The target is leukocyte immunoglobulin-like receptor subfamily A member 6 from Myotis.

Target sequence: MYRKPSLSAQPGPSVARGATVTLQCGSEIWFDTFHLHRMGSLDPPQHLRLQNTSAPSQANFTLSPVTSGHQGTYRCYGSRSTSCYLLSHPSDPLELMVSG

Starting minibinder sequence: GLHLYQIIRIKSKKLALRIIEILKKEGKEIKDPENDYPAFRLPDGTVILAIPDNENTYIFPIFKPEQ

Here is the predicted structure of the unmutated complex.
Amino acid sequence: MYRKPSLSAQPGPSVARGATVTLQCGSEIWFDTFHLHRMGSLDPPQHLRLQNTSAPSQANFTLSPVTSGHQGTYRCYGSRSTSCYLLSHPSDPLELMVSG
Amino acid sequence: GLHLYQIIRIKSKKLALRIIEILKKEGKEIKDPENDYPAFRLPDGTVILAIPDNENTYIFPIFKPEQ
Repeated sequence: MYRKPSLSAQPGPSVARGATVTLQCGSEIWFDTFHLHRMGSLDPPQHLRLQNTSAPSQANFTLSPVTSGHQGTYRCYGSRSTSCYLLSHPSDPLELMVSG
Repeated sequence: GLHLYQIIRIKSKKLALRIIEILKKEGKEIKDPENDYPAFRLPDGTVILAIPDNENTYIFPIFKPEQ
């Protein structure tokens, strides 16, 4: 199993409604697919497939415009399309706070 | 192939262990030395992982066959 990716928010984890935030999921390990999930959501996880397969790898999930519905706890996961159920350990949780 | 369909969080270790018991009965455990987590393949091709999270929380990623 693969080590957990990192998850961070740009410009930060506390943003105003209507702004743009990018959730960056990255790893020192080669992944071609990253998954982002807001814990407790009934929506399917989002995913991004990368064109380049090199290490380190990173996917950027952009939320724009930010709404109150984006607030919550996020985790991300890496995988390789050749063995898609071999999922990485979950990232540490990231709390996204939405003001306004 | 398979796609990640849903991730379910169960905030009860007791319930999570019962779910794992059911998965063992209704499916086939995938014996892959690269797996750190128990993984189960159901007859319809669904694959479910059981990931311990915090003290009393499990995460169950669910992968379904592509249509």

All the structures and binding outcomes described here are computational predictions, and none has been measured.

The first mutant carries I59V, and in this binder the mutation is predicted to reduce binding. I59 sits on the binder's fourth strand, where it rests against the target's M39. Valine keeps the branched, hydrophobic character but is one carbon shorter. The mutant cannot be placed on the target with confidence, so there are no reliable new contacts to explain the loss. The starting design remains the template, the best design so far, on which each new mutant is built and against which it is judged.

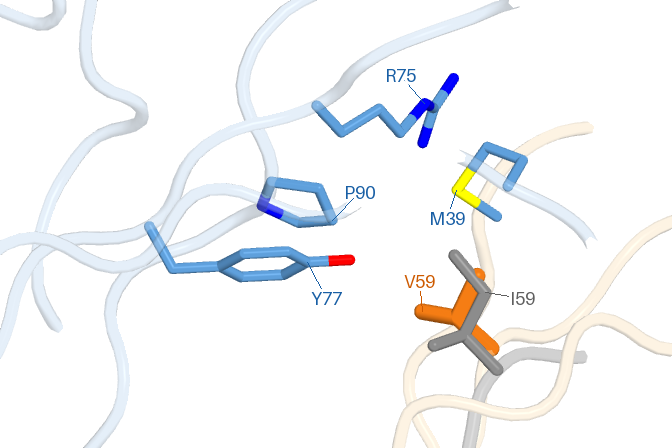
I59V near target residues M39, R75, Y77 and P90, with the old side chain in gray, the new one in orange and the target's residues in blue. These views use one predicted model apiece and draw its polar contacts as dashes; the discussion ignores those that don't recur across predictions.

In the presence of I7M, modelled binding to the target appears diminished. I7, on the first strand, lies against the target's H37, P45 and Y77, and with methionine there the complex has no dependable arrangement. One possible reading is that a compact, branched side chain suits this cluster of rings better than a long, flexible one. The template keeps I7.

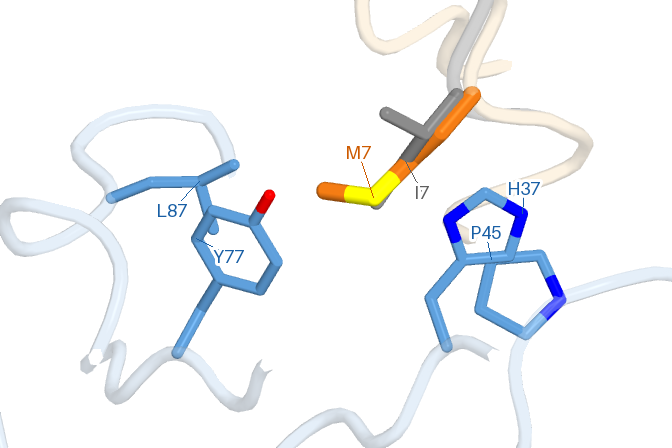
I7M with the target's H37, P45, Y77 and L87.

Predicted binding by the D36A mutant resembles that of the template. D36 is in a binder loop and touches the target's M1. Alanine preserves that contact, while the neighbouring binder residue N35 comes to rest on the target's L86. The carboxylate seems to contribute little here, but removing it brings no advantage, and the mutation is not kept.

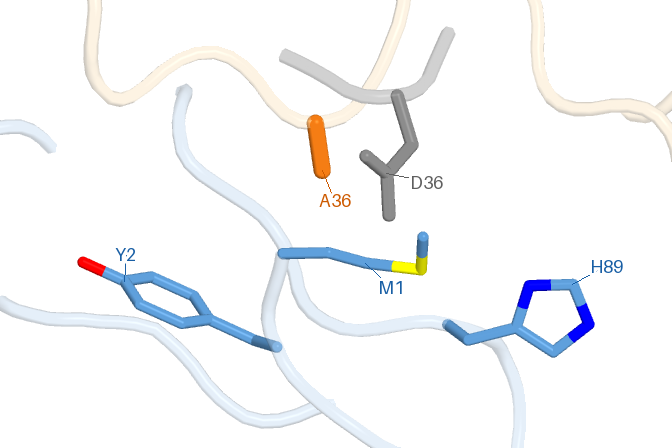
D36A alongside M1, Y2 and H89 of the target.

The sequence containing P61V is predicted to bind the target much more loosely. P61, on the fourth strand, sits against the target's L87, and the valine mutant yields no trustworthy binding geometry. Both side chains are small and nonpolar, so hydrophobicity alone is evidently not enough. Proline also restricts the backbone and lacks an amide hydrogen, and the local shape this imposes may be what the interface needs. Proline stays.

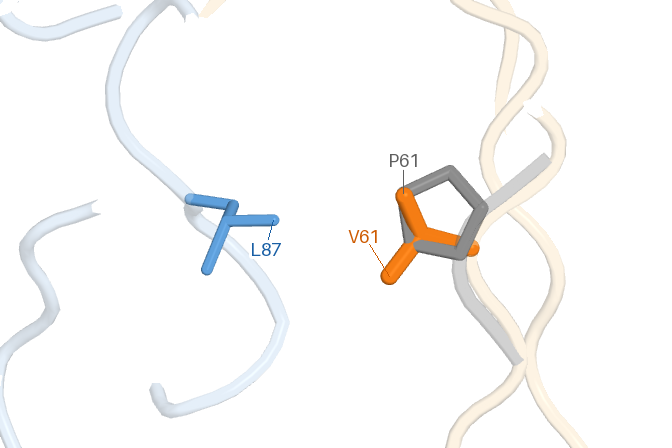
P61V beside the target's L87, with the mutant superimposed on the earlier design's pose.

With L4F, computed affinity holds. L4, on the first strand, contacts the target's H35 and P45, and the larger phenylalanine keeps both while also reaching L87. Elsewhere, binder residues N35 and L49 pick up the target's L86 and L87 respectively, but the binder's Q6 loses its hydrogen bond to the target's H37. There is room for an aromatic ring, then, though the extra packing brings no net gain. The template retains leucine.

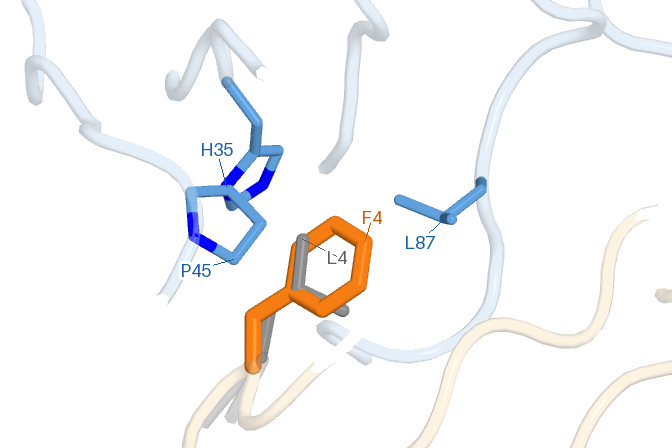
L4F with target residues H35, P45 and L87.

In this binder, R9E boosts predicted binding. R9, also on the first strand, simply leans on the target's M39. Glutamate maintains that packing and adds hydrogen bonds to the target's H37 and to the backbone of its G40. The binder's Q6 gives up its own bond to H37, and its N35 settles against the target's L86. A carboxylate can accept hydrogen bonds from a histidine or a backbone amide, which the arginine side chain cannot, and this plausibly accounts for the gain. The R9E mutant becomes the template.

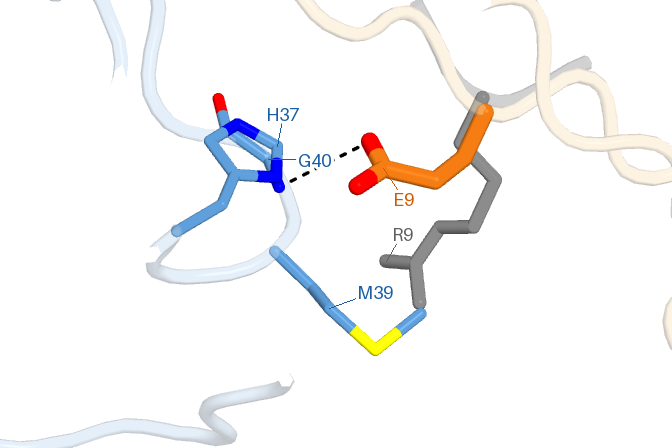
R9E next to the target's H37, M39 and G40.

With L2Y added, binding to the target appears unaffected in the prediction. L2, near the beginning of the first strand, lies on the target's C84 and Y85. Tyrosine covers the same residues, while the binder's F63 loses touch with C84. The ring and hydroxyl find no new partner, which may be why the added bulk earns nothing. L2 is retained.

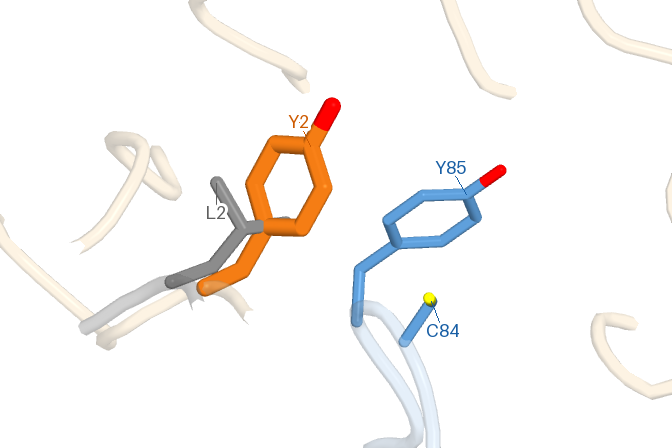
L2Y against C84 and Y85 of the target.

Computed binding by the E9F mutant trails that of the template. Phenylalanine packs against the target's H37 and M39, but it cannot make the hydrogen bonds that glutamate makes to H37 and the G40 backbone. The binder's Q6 recovers its bond to H37 and loses its packing against the target's L42. Arginine and phenylalanine both supply packing at position 9, and both fare worse than glutamate, which suggests that this site rewards a hydrogen-bond acceptor, perhaps helped by the negative charge. E9 stays.

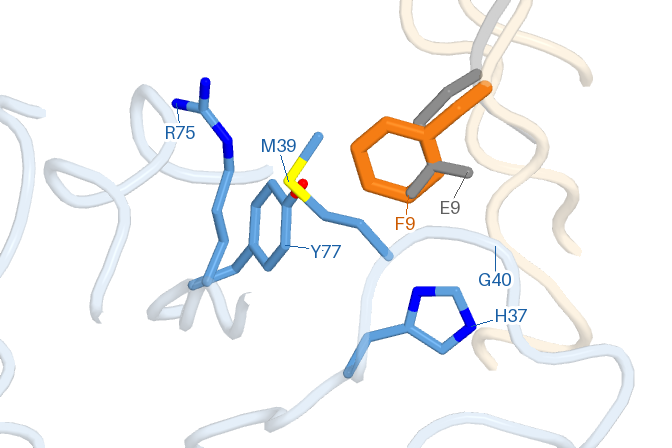
E9F among target residues H37, M39, G40, R75 and Y77.

The sequence containing D36A, now on the R9E template, is expected to bind the target about as tightly as that template does. Alanine again takes over aspartate's contact with the target's M1, although a backbone-to-backbone hydrogen bond between the binder's E34 and M1 disappears. In both backgrounds, trimming this loop side chain makes little difference, and D36 is left in place.

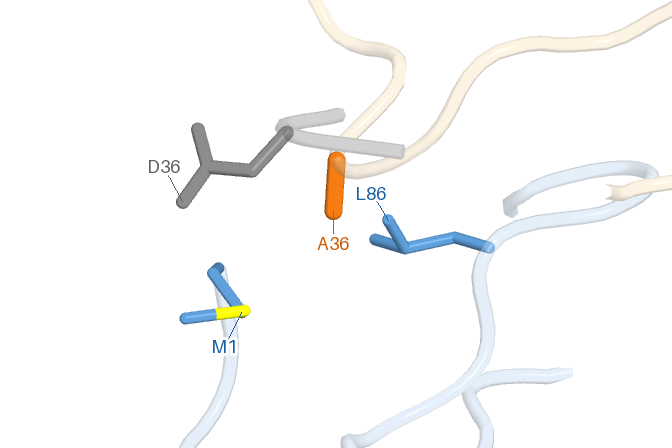
D36A with the target's M1 and L86.

After Y5V, predicted affinity holds steady. Y5 is on the first strand but only grazes the target's P44 and P45, and valine does the same. Elsewhere, the binder's E34 loses its backbone bond to the target's M1, its Y37 moves off M1, and its F63 moves off the target's C84. Neither the tyrosine ring nor these contacts seem to bear much of the load. The mutation is not carried forward.

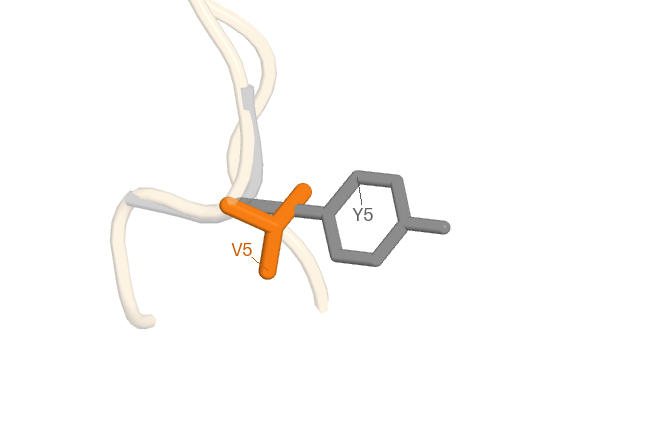
Y5V, with no target residue close enough to be drawn.

In this binder, L2M is not predicted to alter binding. Where leucine touches both C84 and Y85 of the target, methionine touches only C84. The binder's F63 also leaves C84, and its Y37 leaves the target's M1. With leucine, tyrosine and methionine all performing alike, position 2 looks like a forgiving spot for a sizeable, mostly nonpolar side chain. The template is unchanged.

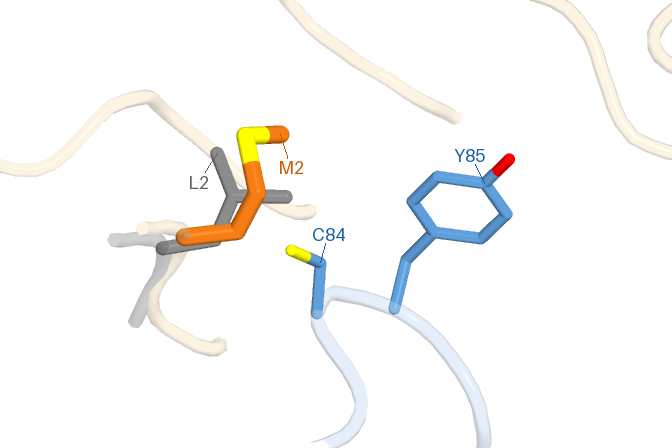
L2M beside target residues C84 and Y85.

In the presence of E34K, modelled binding appears much the same. E34, in a binder loop, meets the target's M1 through a hydrogen bond between the two backbones. The lysine mutant lacks that bond and instead lies against the target's L86, presumably using the hydrocarbon portion of its side chain. The glutamate has no charged partner on the target in this template, which may explain why reversing the charge is tolerated. E34 is kept.

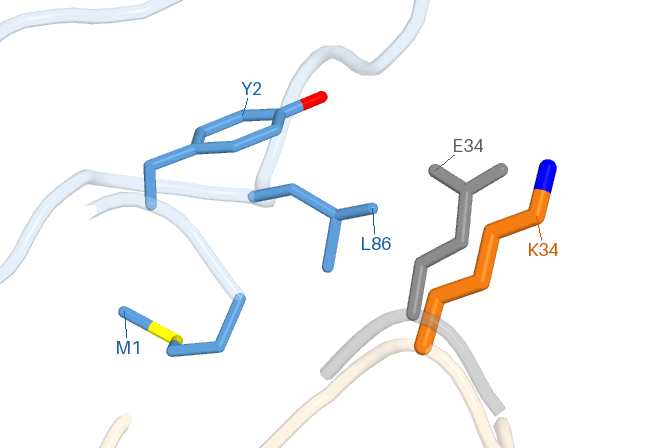
E34K near the target's M1, Y2 and L86.

Predicted binding by the I59V mutant, this time made on the R9E template, surpasses that of the template. Here I59 rests on the target's P90, whereas in the starting design it lay on M39, and the valine contacts the target's Y77. The hydrogen bonds rearrange as well. The binder's Q6 bonds to the target's H37 and S41 backbone, while E9 lets go of H37 and G40. The binder's Y37 leaves the target's M1 and bonds to the backbone of its L87.

The same mutation was unfavourable in the starting design, so valine is not inherently better at this position. The backgrounds differ only at residue 9, and a reasonable inference is that glutamate permits a slightly different seating of the binder in which the shorter side chain fits well. I59V joins R9E in the template.

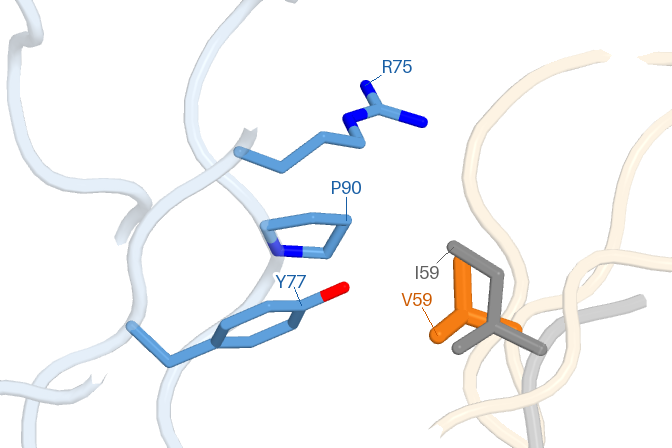
I59V with R75, Y77 and P90 of the target.

The sequence containing N35I is predicted to bind the target more tightly. N35, in the binder loop, already lies against the target's L86, and isoleucine keeps that contact while replacing a polar amide with hydrocarbon, a more natural partner for leucine. Next door, the binder's E34 forms a salt bridge with the target's R80. Meanwhile the binder's Q6 loses its bonds to the target's H37 and S41, and its L49 comes off the target's Y85. The gain could reflect the better hydrophobic match, the salt bridge or both. N35I is carried into the template.

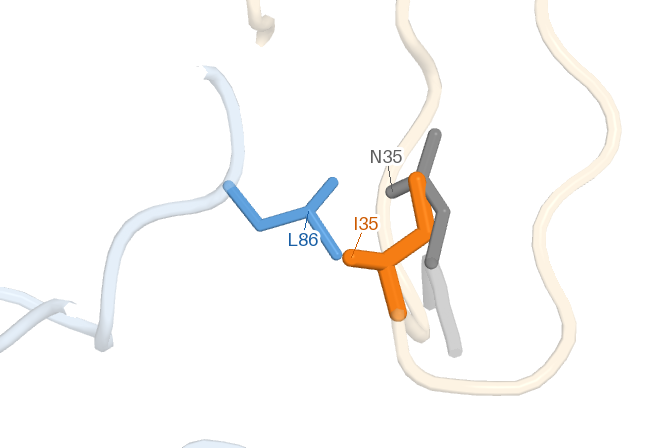
N35I against the target's L86.

As a result of L49Q, computed affinity decreases. L49, on the third strand, packs against the target's L86 and L87. Glutamine exchanges that packing for a hydrogen bond to the backbone of the target's Y85, and the salt bridge between the binder's E34 and the target's R80 is lost too. The new bond apparently does not make up for these losses. The template keeps L49.

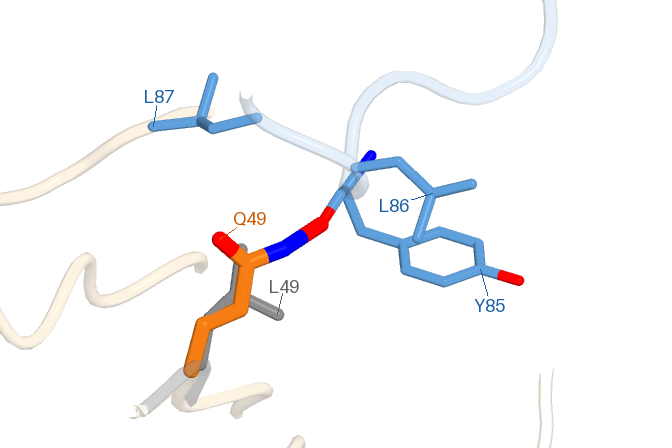
L49Q with target residues Y85, L86 and L87.

In this binder, L49N leaves predicted binding essentially unaltered. Asparagine also gives up leucine's packing, but it hydrogen-bonds to the target backbone at both Y85 and L87. The binder's F63 gains contact with the target's L86, and the salt bridge to R80 survives. Polarity as such therefore cannot be what hurts the glutamine mutant. More likely, the shorter amide fits this stretch of backbone well enough to compensate, without disturbing the binder's loop. Since it only matches leucine, it is not adopted.

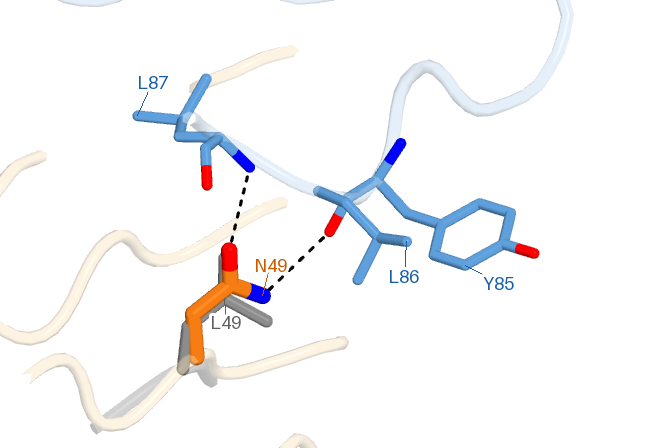
L49N beside the target's Y85, L86 and L87.

With R41V, binding to the target appears unaffected in the model. R41, on the binder's second strand, just brushes the target's Y85, and valine makes no persistent contact at all. Removing the charge and so marginal a contact seems to cost nothing, as one would expect at the fringe of an interface. R41 remains.

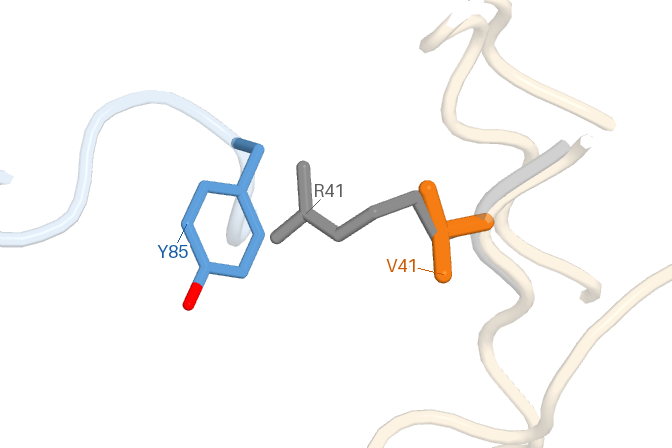
R41V near Y85 of the target.

Predicted binding by the P43K mutant is on a par with that of the template. Position 43 is in a binder loop, and neither proline nor lysine engages the target consistently. Elsewhere, the binder's D32 gains a hydrogen bond to the target's Y85, and its D36 loses contact with the target's M1. Unlike P61, this proline lies away from the interface and appears to be replaceable. The mutation is not kept.

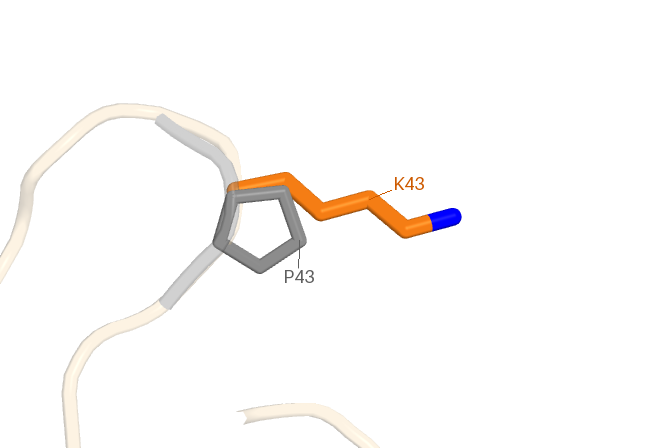
P43K, which has no target residue near enough to be drawn.

The best design overall combines R9E, N35I and I59V. It is predicted to bind far better than the starting design, and its interface is modelled with confidence.

Final sequence: GLHLYQIIEIKSKKLALRIIEILKKEGKEIKDPEIDYPAFRLPDGTVILAIPDNENTYVFPIFKPEQ

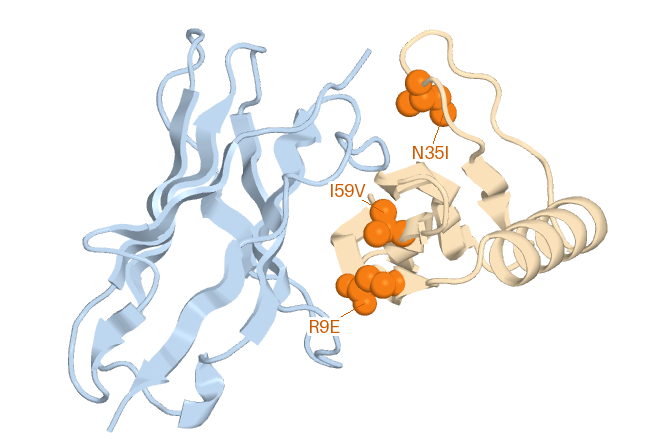
The whole final complex, with the target in pale blue, the binder in pale orange and the side chains that differ from the start as orange spheres.

For this target, the predictions favor a binder that covers the loop from C84 to P90 with mainly nonpolar side chains. In the final model, binder residues L2, I30, V47 and F63 gather on the target's Y85, I35 and L49 cover its L86, and L49, P61 and F63 meet its L87. The binder's I51 and V59 lie on the target's H89 and P90 respectively. Isoleucine is preferred to asparagine at binder position 35, and position 61 should stay proline, since valine there gives the largest predicted loss. Position 49 accepts leucine or a short amide that reaches the target backbone, but glutamine is best avoided.

The other part of the site, around the target's H35, H37, M39, P45 and Y77, is served by the binder's first strand. There the predictions favor leucine or phenylalanine at position 4, isoleucine over methionine at 7, and glutamate over arginine or phenylalanine at 9. In the final model E9 again hydrogen-bonds to the target's H37 and packs on its M39. Valine at 59 is favored with that glutamate and disfavored with the original arginine, so the two positions should be chosen together.

The binder's acidic E34 and D53 pair with the target's R80 and R75, although neither side chain is mutated while making its salt bridge, so the value of those pairs is uncertain. Binder positions 2, 5, 36, 41 and 43 tolerate the substitutions tried, with no predicted gain. What the predictions reward is hydrocarbon against the target's leucines and a hydrogen-bond acceptor near its H37, while extra bulk alone does not help.